# A helical minibinder against riboflavin synthase

A tryptophan near the C-terminus of riboflavin synthase marked one end of the site studied here, which also took in a neighbouring helix and several loops. The binder was a minibinder of 64 residues in three helices. All structures and binding effects below were predicted by computation, not measured.

Target sequence: MFTGIIEQTGTLVGLTDRGGVRRITVEAPGIAWRLREGDSLGVSGVCLTALDPDPTFFHADLAQETLDRTSLGSLAPGAHVNLELPTAAGSPLGGHIVQGHVDATGVMTALDPVIAESSPQFDRQTTDWTLKVRVPENVRQWMVHKGSVAVEGISLTIAAVDGAEIAIAILPLTYWRTNLHTLAVGAPMNIEADVLVKLAAMQMQTQKKSEFELTAEWLVANGY

Starting binder: QEEEEEEALKREIRAYLARRFPGASPEDLNELVRLVARFLRGEELSEEDLEEYFEILLRARRAQ

A model of the two together, with the target as the first chain:
Amino acid sequence: MFTGIIEQTGTLVGLTDRGGVRRITVEAPGIAWRLREGDSLGVSGVCLTALDPDPTFFHADLAQETLDRTSLGSLAPGAHVNLELPTAAGSPLGGHIVQGHVDATGVMTALDPVIAESSPQFDRQTTDWTLKVRVPENVRQWMVHKGSVAVEGISLTIAAVDGAEIAIAILPLTYWRTNLHTLAVGAPMNIEADVLVKLAAMQMQTQKKSEFELTAEWLVANGY
Amino acid sequence: QEEEEEEALKREIRAYLARRFPGASPEDLNELVRLVARFLRGEELSEEDLEEYFEILLRARRAQ
Repeated sequence: MFTGIIEQTGTLVGLTDRGGVRRITVEAPGIAWRLREGDSLGVSGVCLTALDPDPTFFHADLAQETLDRTSLGSLAPGAHVNLELPTAAGSPLGGHIVQGHVDATGVMTALDPVIAESSPQFDRQTTDWTLKVRVPENVRQWMVHKGSVAVEGISLTIAAVDGAEIAIAILPLTYWRTNLHTLAVGAPMNIEADVLVKLAAMQMQTQKKSEFELTAEWLVANGY
Repeated sequence: QEEEEEEALKREIRAYLARRFPGASPEDLNELVRLVARFLRGEELSEEDLEEYFEILLRARRAQ
């Protein structure tokens, strides 16, 4: 289990294809030395198994389903990925429940500084950012104003929902400590919906009708 | 070993749910943890399970 609090980024330094499986090599000197063969870790929101780690690198195998269904299928050498080790004995501060099972791939439609670049107050290092992501229909039911979502494995809060698009306020720390600052508009983005919202939505689907609106309003009011 | 990993998972889920629902009773938190852990393991929850989940969730919110 993960929390969506990213420990650091890694850099893709190699890949090889063999029989529908892609082995990636990730450079991550702050994390790789902590991995053992067979350990699980989050890679941009995808739970992968660490293979043949050394102090600066680790490998992972991407099955065809992972290549087809996640942003990891679009990785090229030099790409940055978000890394999270599973929670151990200590409890992480913040975040939410993240499985590392991507529900869909969305598309970044905007990543803009809150303070306009033309403003005298603009400072790229300290500005907040607005991230916008177009999400596929199969996850829209779970996109709730003030609710949690994992985007590229990052635990984020939905600030607005407008049709197929979600908007998220991004703090400078999140922008610089994750892969977000390396991405451009059009980038594929892994989406994992909040398990608490998924369970609530399943109940609404079994209830048939009138209770759904009250429950959805309750979830929104409490930031699910 | 696998029992230890499952208990560690439940402790993490409980820690999160306790922060999210600070007014929830220990009994309600225990049931939420059980239901969420079953879902995370890939179990299909019945309509009765989903109804129990929702009732406990609402009760936990009202206790805040």

Each mutant was built on the parent sequence, meaning the best design up to that point, and compared with it.

## The target helix from V195 to T206

The predicted binding verdict on L17K with L50W in the binder was a large decline. L17 had rested against target L196, and L50 against target M202 and Q203, but the mutant had no reliable pose. A charge at a nonpolar contact or an oversized ring could each have been responsible.

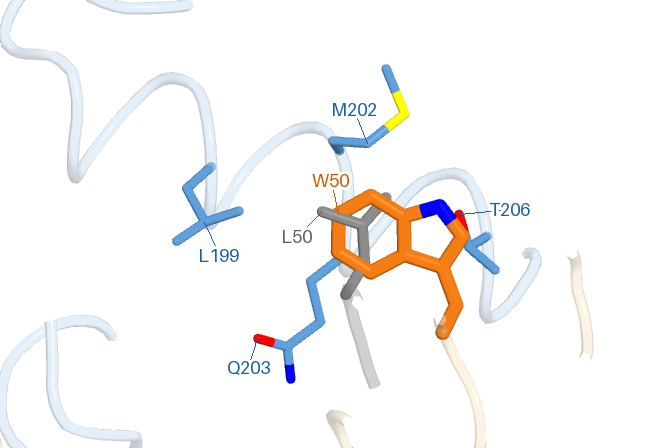
L50W beside target L199, M202, Q203 and T206, with the old side chain gray, the new one orange and target residues blue. In every panel, a dashed line is a polar contact in that particular model; a bond that most other predictions lack is treated as absent in the text.

The modelled grip of the E51V mutant neither tightened nor loosened. E51 had made a backbone hydrogen bond to target Q203, whereas valine found no lasting contact, and binder L57 picked up target L219. The glutamate seemed dispensable, but the parent sequence stayed.

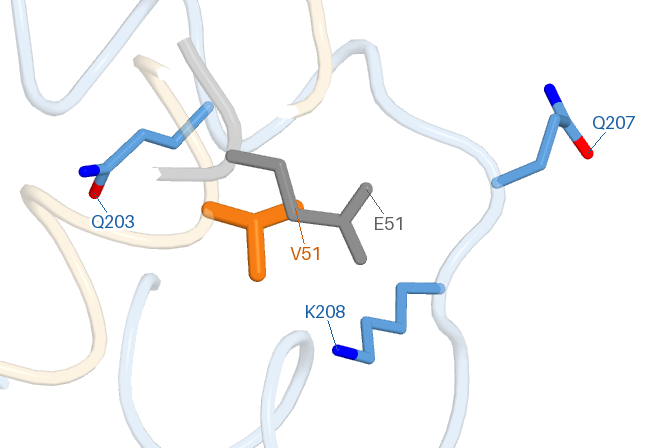
E51V with target Q203, Q207 and K208.

## The target loops and C-terminal tail

Our model estimated that R20N with L40V sharply diminished binding. R20 had hydrogen-bonded to the backbone of target N222 and lain against Y224. L40 had touched target I97, Q99 and V195, with a backbone hydrogen bond to Q99. Both replacements were shorter and may have fallen out of reach, though no dependable pose emerged to show it.

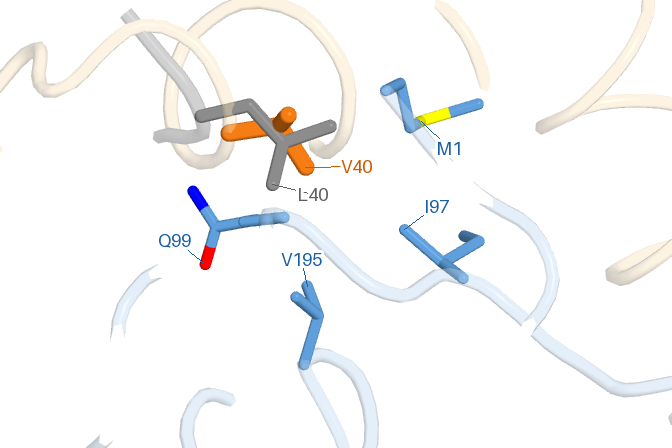
L40V with target M1, I97, Q99 and V195.

Provided R20K and R61I were present, the binder's predicted hold tightened greatly. K20 kept target Y224, added L196 and hydrogen-bonded to the backbone of Y224 instead of N222. Where R61 had met target W218 and N222, I61 also reached L219 and Y224. Binder R62 gained contact with W218, while L40 lost its hydrogen bond.

A branched hydrocarbon plausibly suited this aromatic and aliphatic patch better than arginine, although the two mutations were never separated. Both entered the parent sequence.

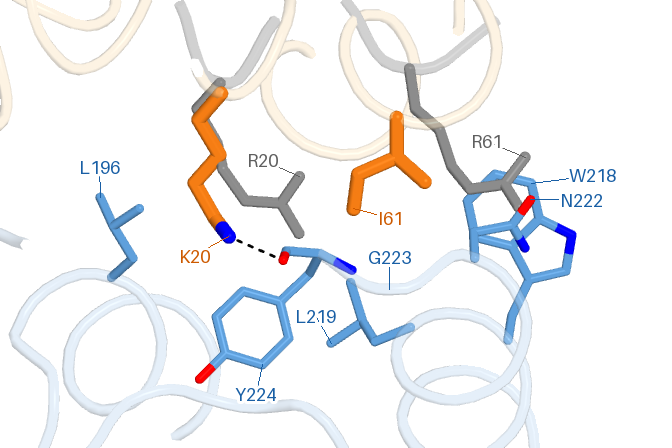
R61I and R20K with target L196, W218, L219, N222, G223 and Y224.

## Around target Q203

When L50A was assessed, the mutant was predicted to bind less strongly than the parent sequence. Leucine had covered target M202 and Q203, while alanine only grazed Q203. A new contact between binder F39 and target K198 did not compensate. This lone mutation suggested that position 50 needed enough nonpolar bulk to reach the methionine.

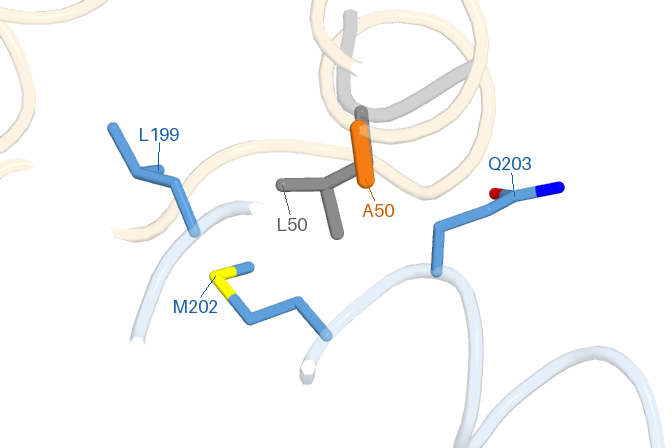
L50A with target L199, M202 and Q203.

Following I13L and F54I, the binder was expected to bind about as tightly as before. I13 had only brushed target M1 and I97, and L13 settled against I97. I54 retained the phenylalanine's contacts with target A200, Q203 and T215, so a ring appeared unnecessary there. Neither mutation was kept.

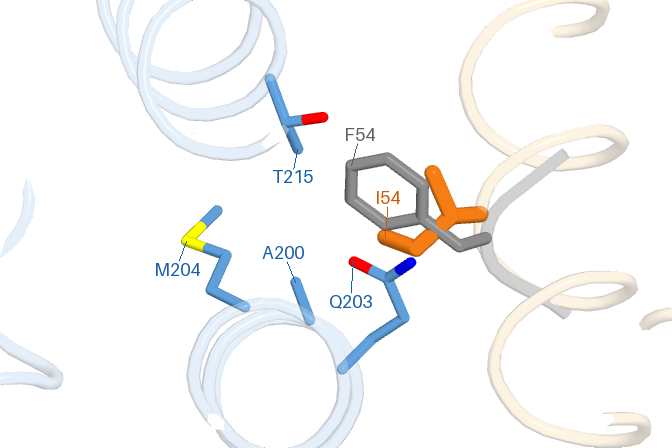
F54I with target A200, Q203, M204 and T215.

## The target loop from P92 to I97

For Y16I in the binder, the computed verdict was improved binding. Isoleucine lay against target H96 and I97, just as tyrosine had, but nearby binder R19 gained a hydrogen bond to the backbone of target G94. The smaller side chain may have let the loop sit more comfortably against the binder's first helix. Y16I joined the parent sequence.

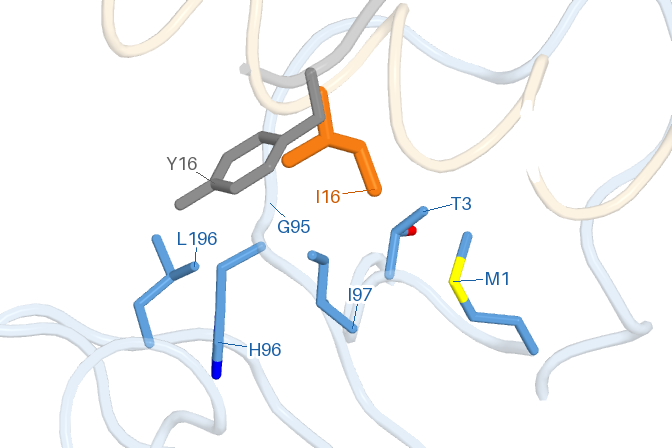
Y16I with target M1, T3, G95, H96, I97 and L196.

## The face formed by target L196, L199 and A200

The predicted grip of the Y53F mutant was essentially unchanged. Removing the hydroxyl cost a hydrogen bond to the backbone of target L196, and contact with A200 lapsed, but the ring stayed on L196 and L199. Binder R19 and K20 gained target L93 and L196, respectively. The hydrogen bond seemed to add little overall, and the mutation was not adopted on its own.

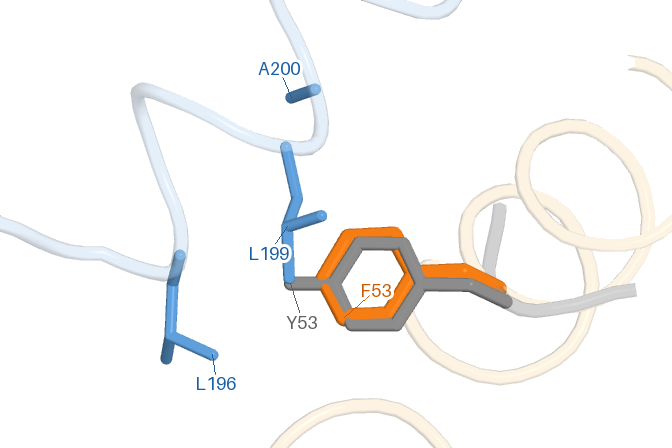
Y53F with target L196, L199 and A200.

Our model estimated that Y53F together with F54M boosted binding. F53 again lacked the hydrogen bond but now touched target L196, L199 and A200. M54 kept the old ring's partners, target A200 and Q203, and binder I61 added target G223.

Since Y53F alone had been neutral, the gain pointed to methionine, at least alongside F53. Its flexible chain may have fitted better, though its unchanged contacts did not explain the result. Both mutations were carried forward.

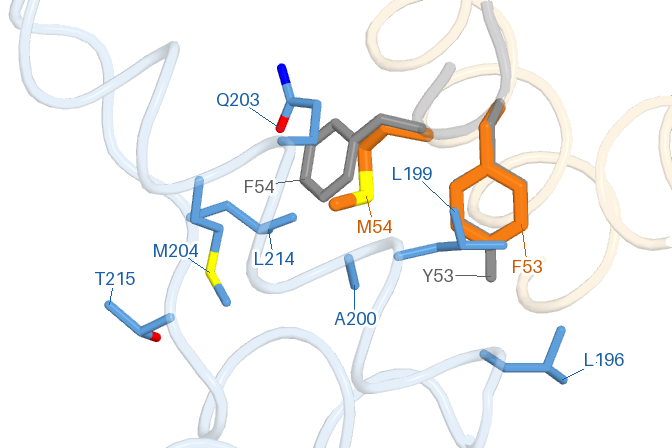
F54M and Y53F with target L196, L199, A200, Q203, M204, L214 and T215.

## Target V195, L199 and M202

With L40Y and L50Q present, the predicted hold loosened. Y40 exchanged target V195 for M1 and I97, keeping Q99 and making a backbone hydrogen bond to it. Q50 retained target M202 but lost Q203, and binder R19 lost a hydrogen bond to the backbone of target P92. The tyrosine's extra partners did not rescue the pair, which was dropped.

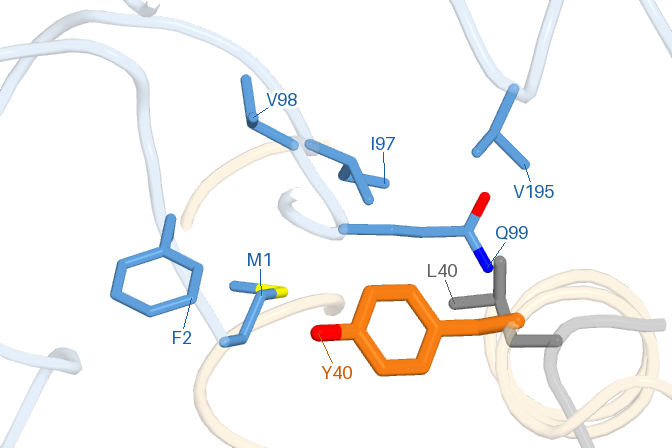
L40Y with target M1, F2, I97, V98, Q99 and V195.

Assessed for binding, the mutant carrying V36L and F39R was predicted to be far weaker than the parent sequence. L36 made fuller contact with target V195 and L196 than valine had. However, F39 had spanned target V195, L199 and M202, and R39 kept only L199. Binder L17 also lost target I97 and L196. A charge on this greasy surface was a likely cause, though crowding by L36 remained possible.

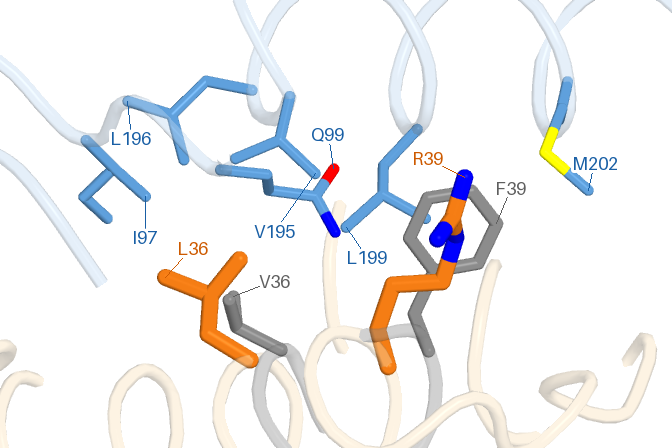
F39R and V36L with target I97, Q99, V195, L196, L199 and M202.

Following F39L and F53Y, the binder was expected to bind much less tightly, and it could not be placed with confidence. The two phenylalanines had shared target L199 and between them covered V195, L196, A200 and M202. Tyrosine had been tolerated at position 53 before F54M, so suspicion fell on the loss of the broad ring at 39.

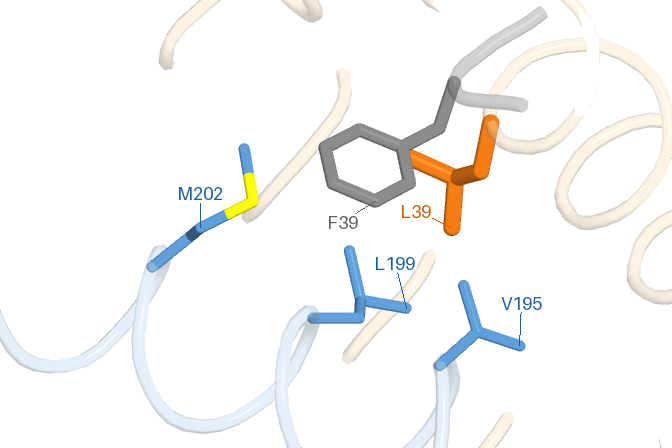
F39L with target V195, L199 and M202.

## The target surface along the binder's third helix

The modelled verdict on L50H with L58Y was much poorer binding. H50 still met target M202 and Q203, and Y58, like leucine, met target W218. Binder E51 regained its hydrogen bond to target Q203, while I61 lost target G223. These small changes did not account for so large a fall.

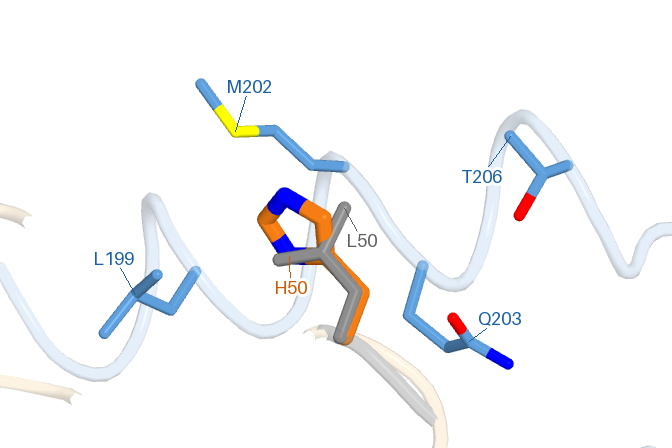
L50H with target L199, M202, Q203 and T206.

The computed grip of the mutant with R19A and F53H loosened greatly. R19 had hydrogen-bonded to the backbone of target P92 and G94 and leaned on L93, and alanine kept none of this. H53 restored the hydrogen bond to target L196 but gave up A200. Either the lost loop anchor or a polar ring among leucines could have done the damage.

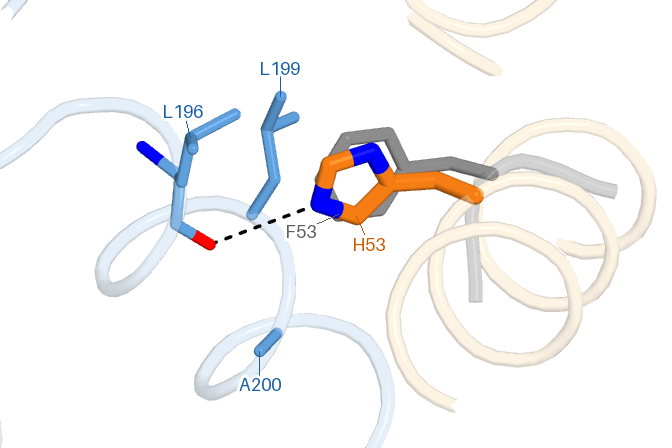
F53H with target L196, L199 and A200.

Our model estimated that L50N with I61S severely diminished binding. N50 only skimmed target L199, M202 and Q203. S61 hydrogen-bonded to target W218 and N222 but abandoned the isoleucine's contacts with G223 and Y224, and the binder shifted position. New hydrogen bonds apparently could not replace the nonpolar packing.

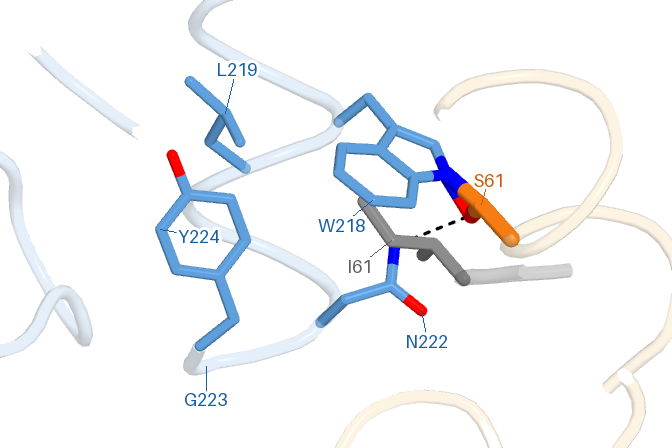
I61S with target W218, L219, N222, G223 and Y224.

## What the target favored

The best design carried Y16I, R20K, Y53F, F54M and R61I. It was predicted to bind far better than the starting binder, with a confidently modelled interface.

Final binder: QEEEEEEALKREIRAILARKFPGASPEDLNELVRLVARFLRGEELSEEDLEEFMEILLRAIRAQ

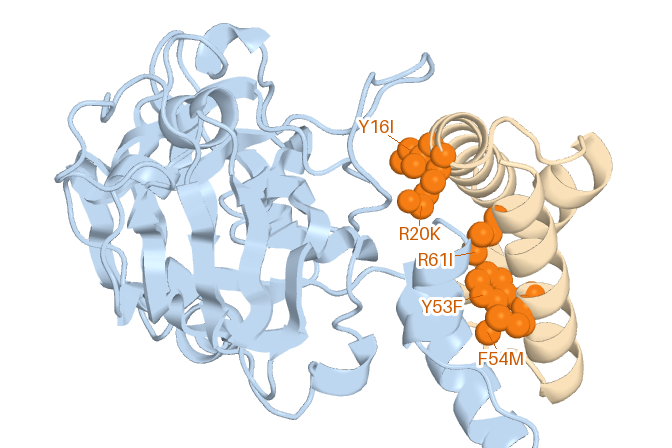
The final complex, with the target pale blue, the binder pale orange and side chains differing from the start as orange spheres.

The predictions favored nonpolar cover along the target helix from V195 to Q203, supplied by binder L17, F39, L40, L50, F53 and M54. Phenylalanine suited position 39, and phenylalanine or tyrosine suited 53, with the F53 and M54 pair faring best. Every mutant that replaced L50 fared worse, although only alanine was tested alone.

At the target's C-terminal end, the predictions favored binder L58 against W218, with I61 and K20 against Y224. At the target loop from P92 to I97, they favored isoleucine over tyrosine at binder position 16, beside an R19 able to reach the backbone.

They argued against shrinking binder positions 39 or 50 and, on the evidence of paired mutations, against charged or polar side chains at 17, 39 and 50, histidine at 53 or serine at 61. Extra hydrogen bonds were no reliable substitute for a close nonpolar fit.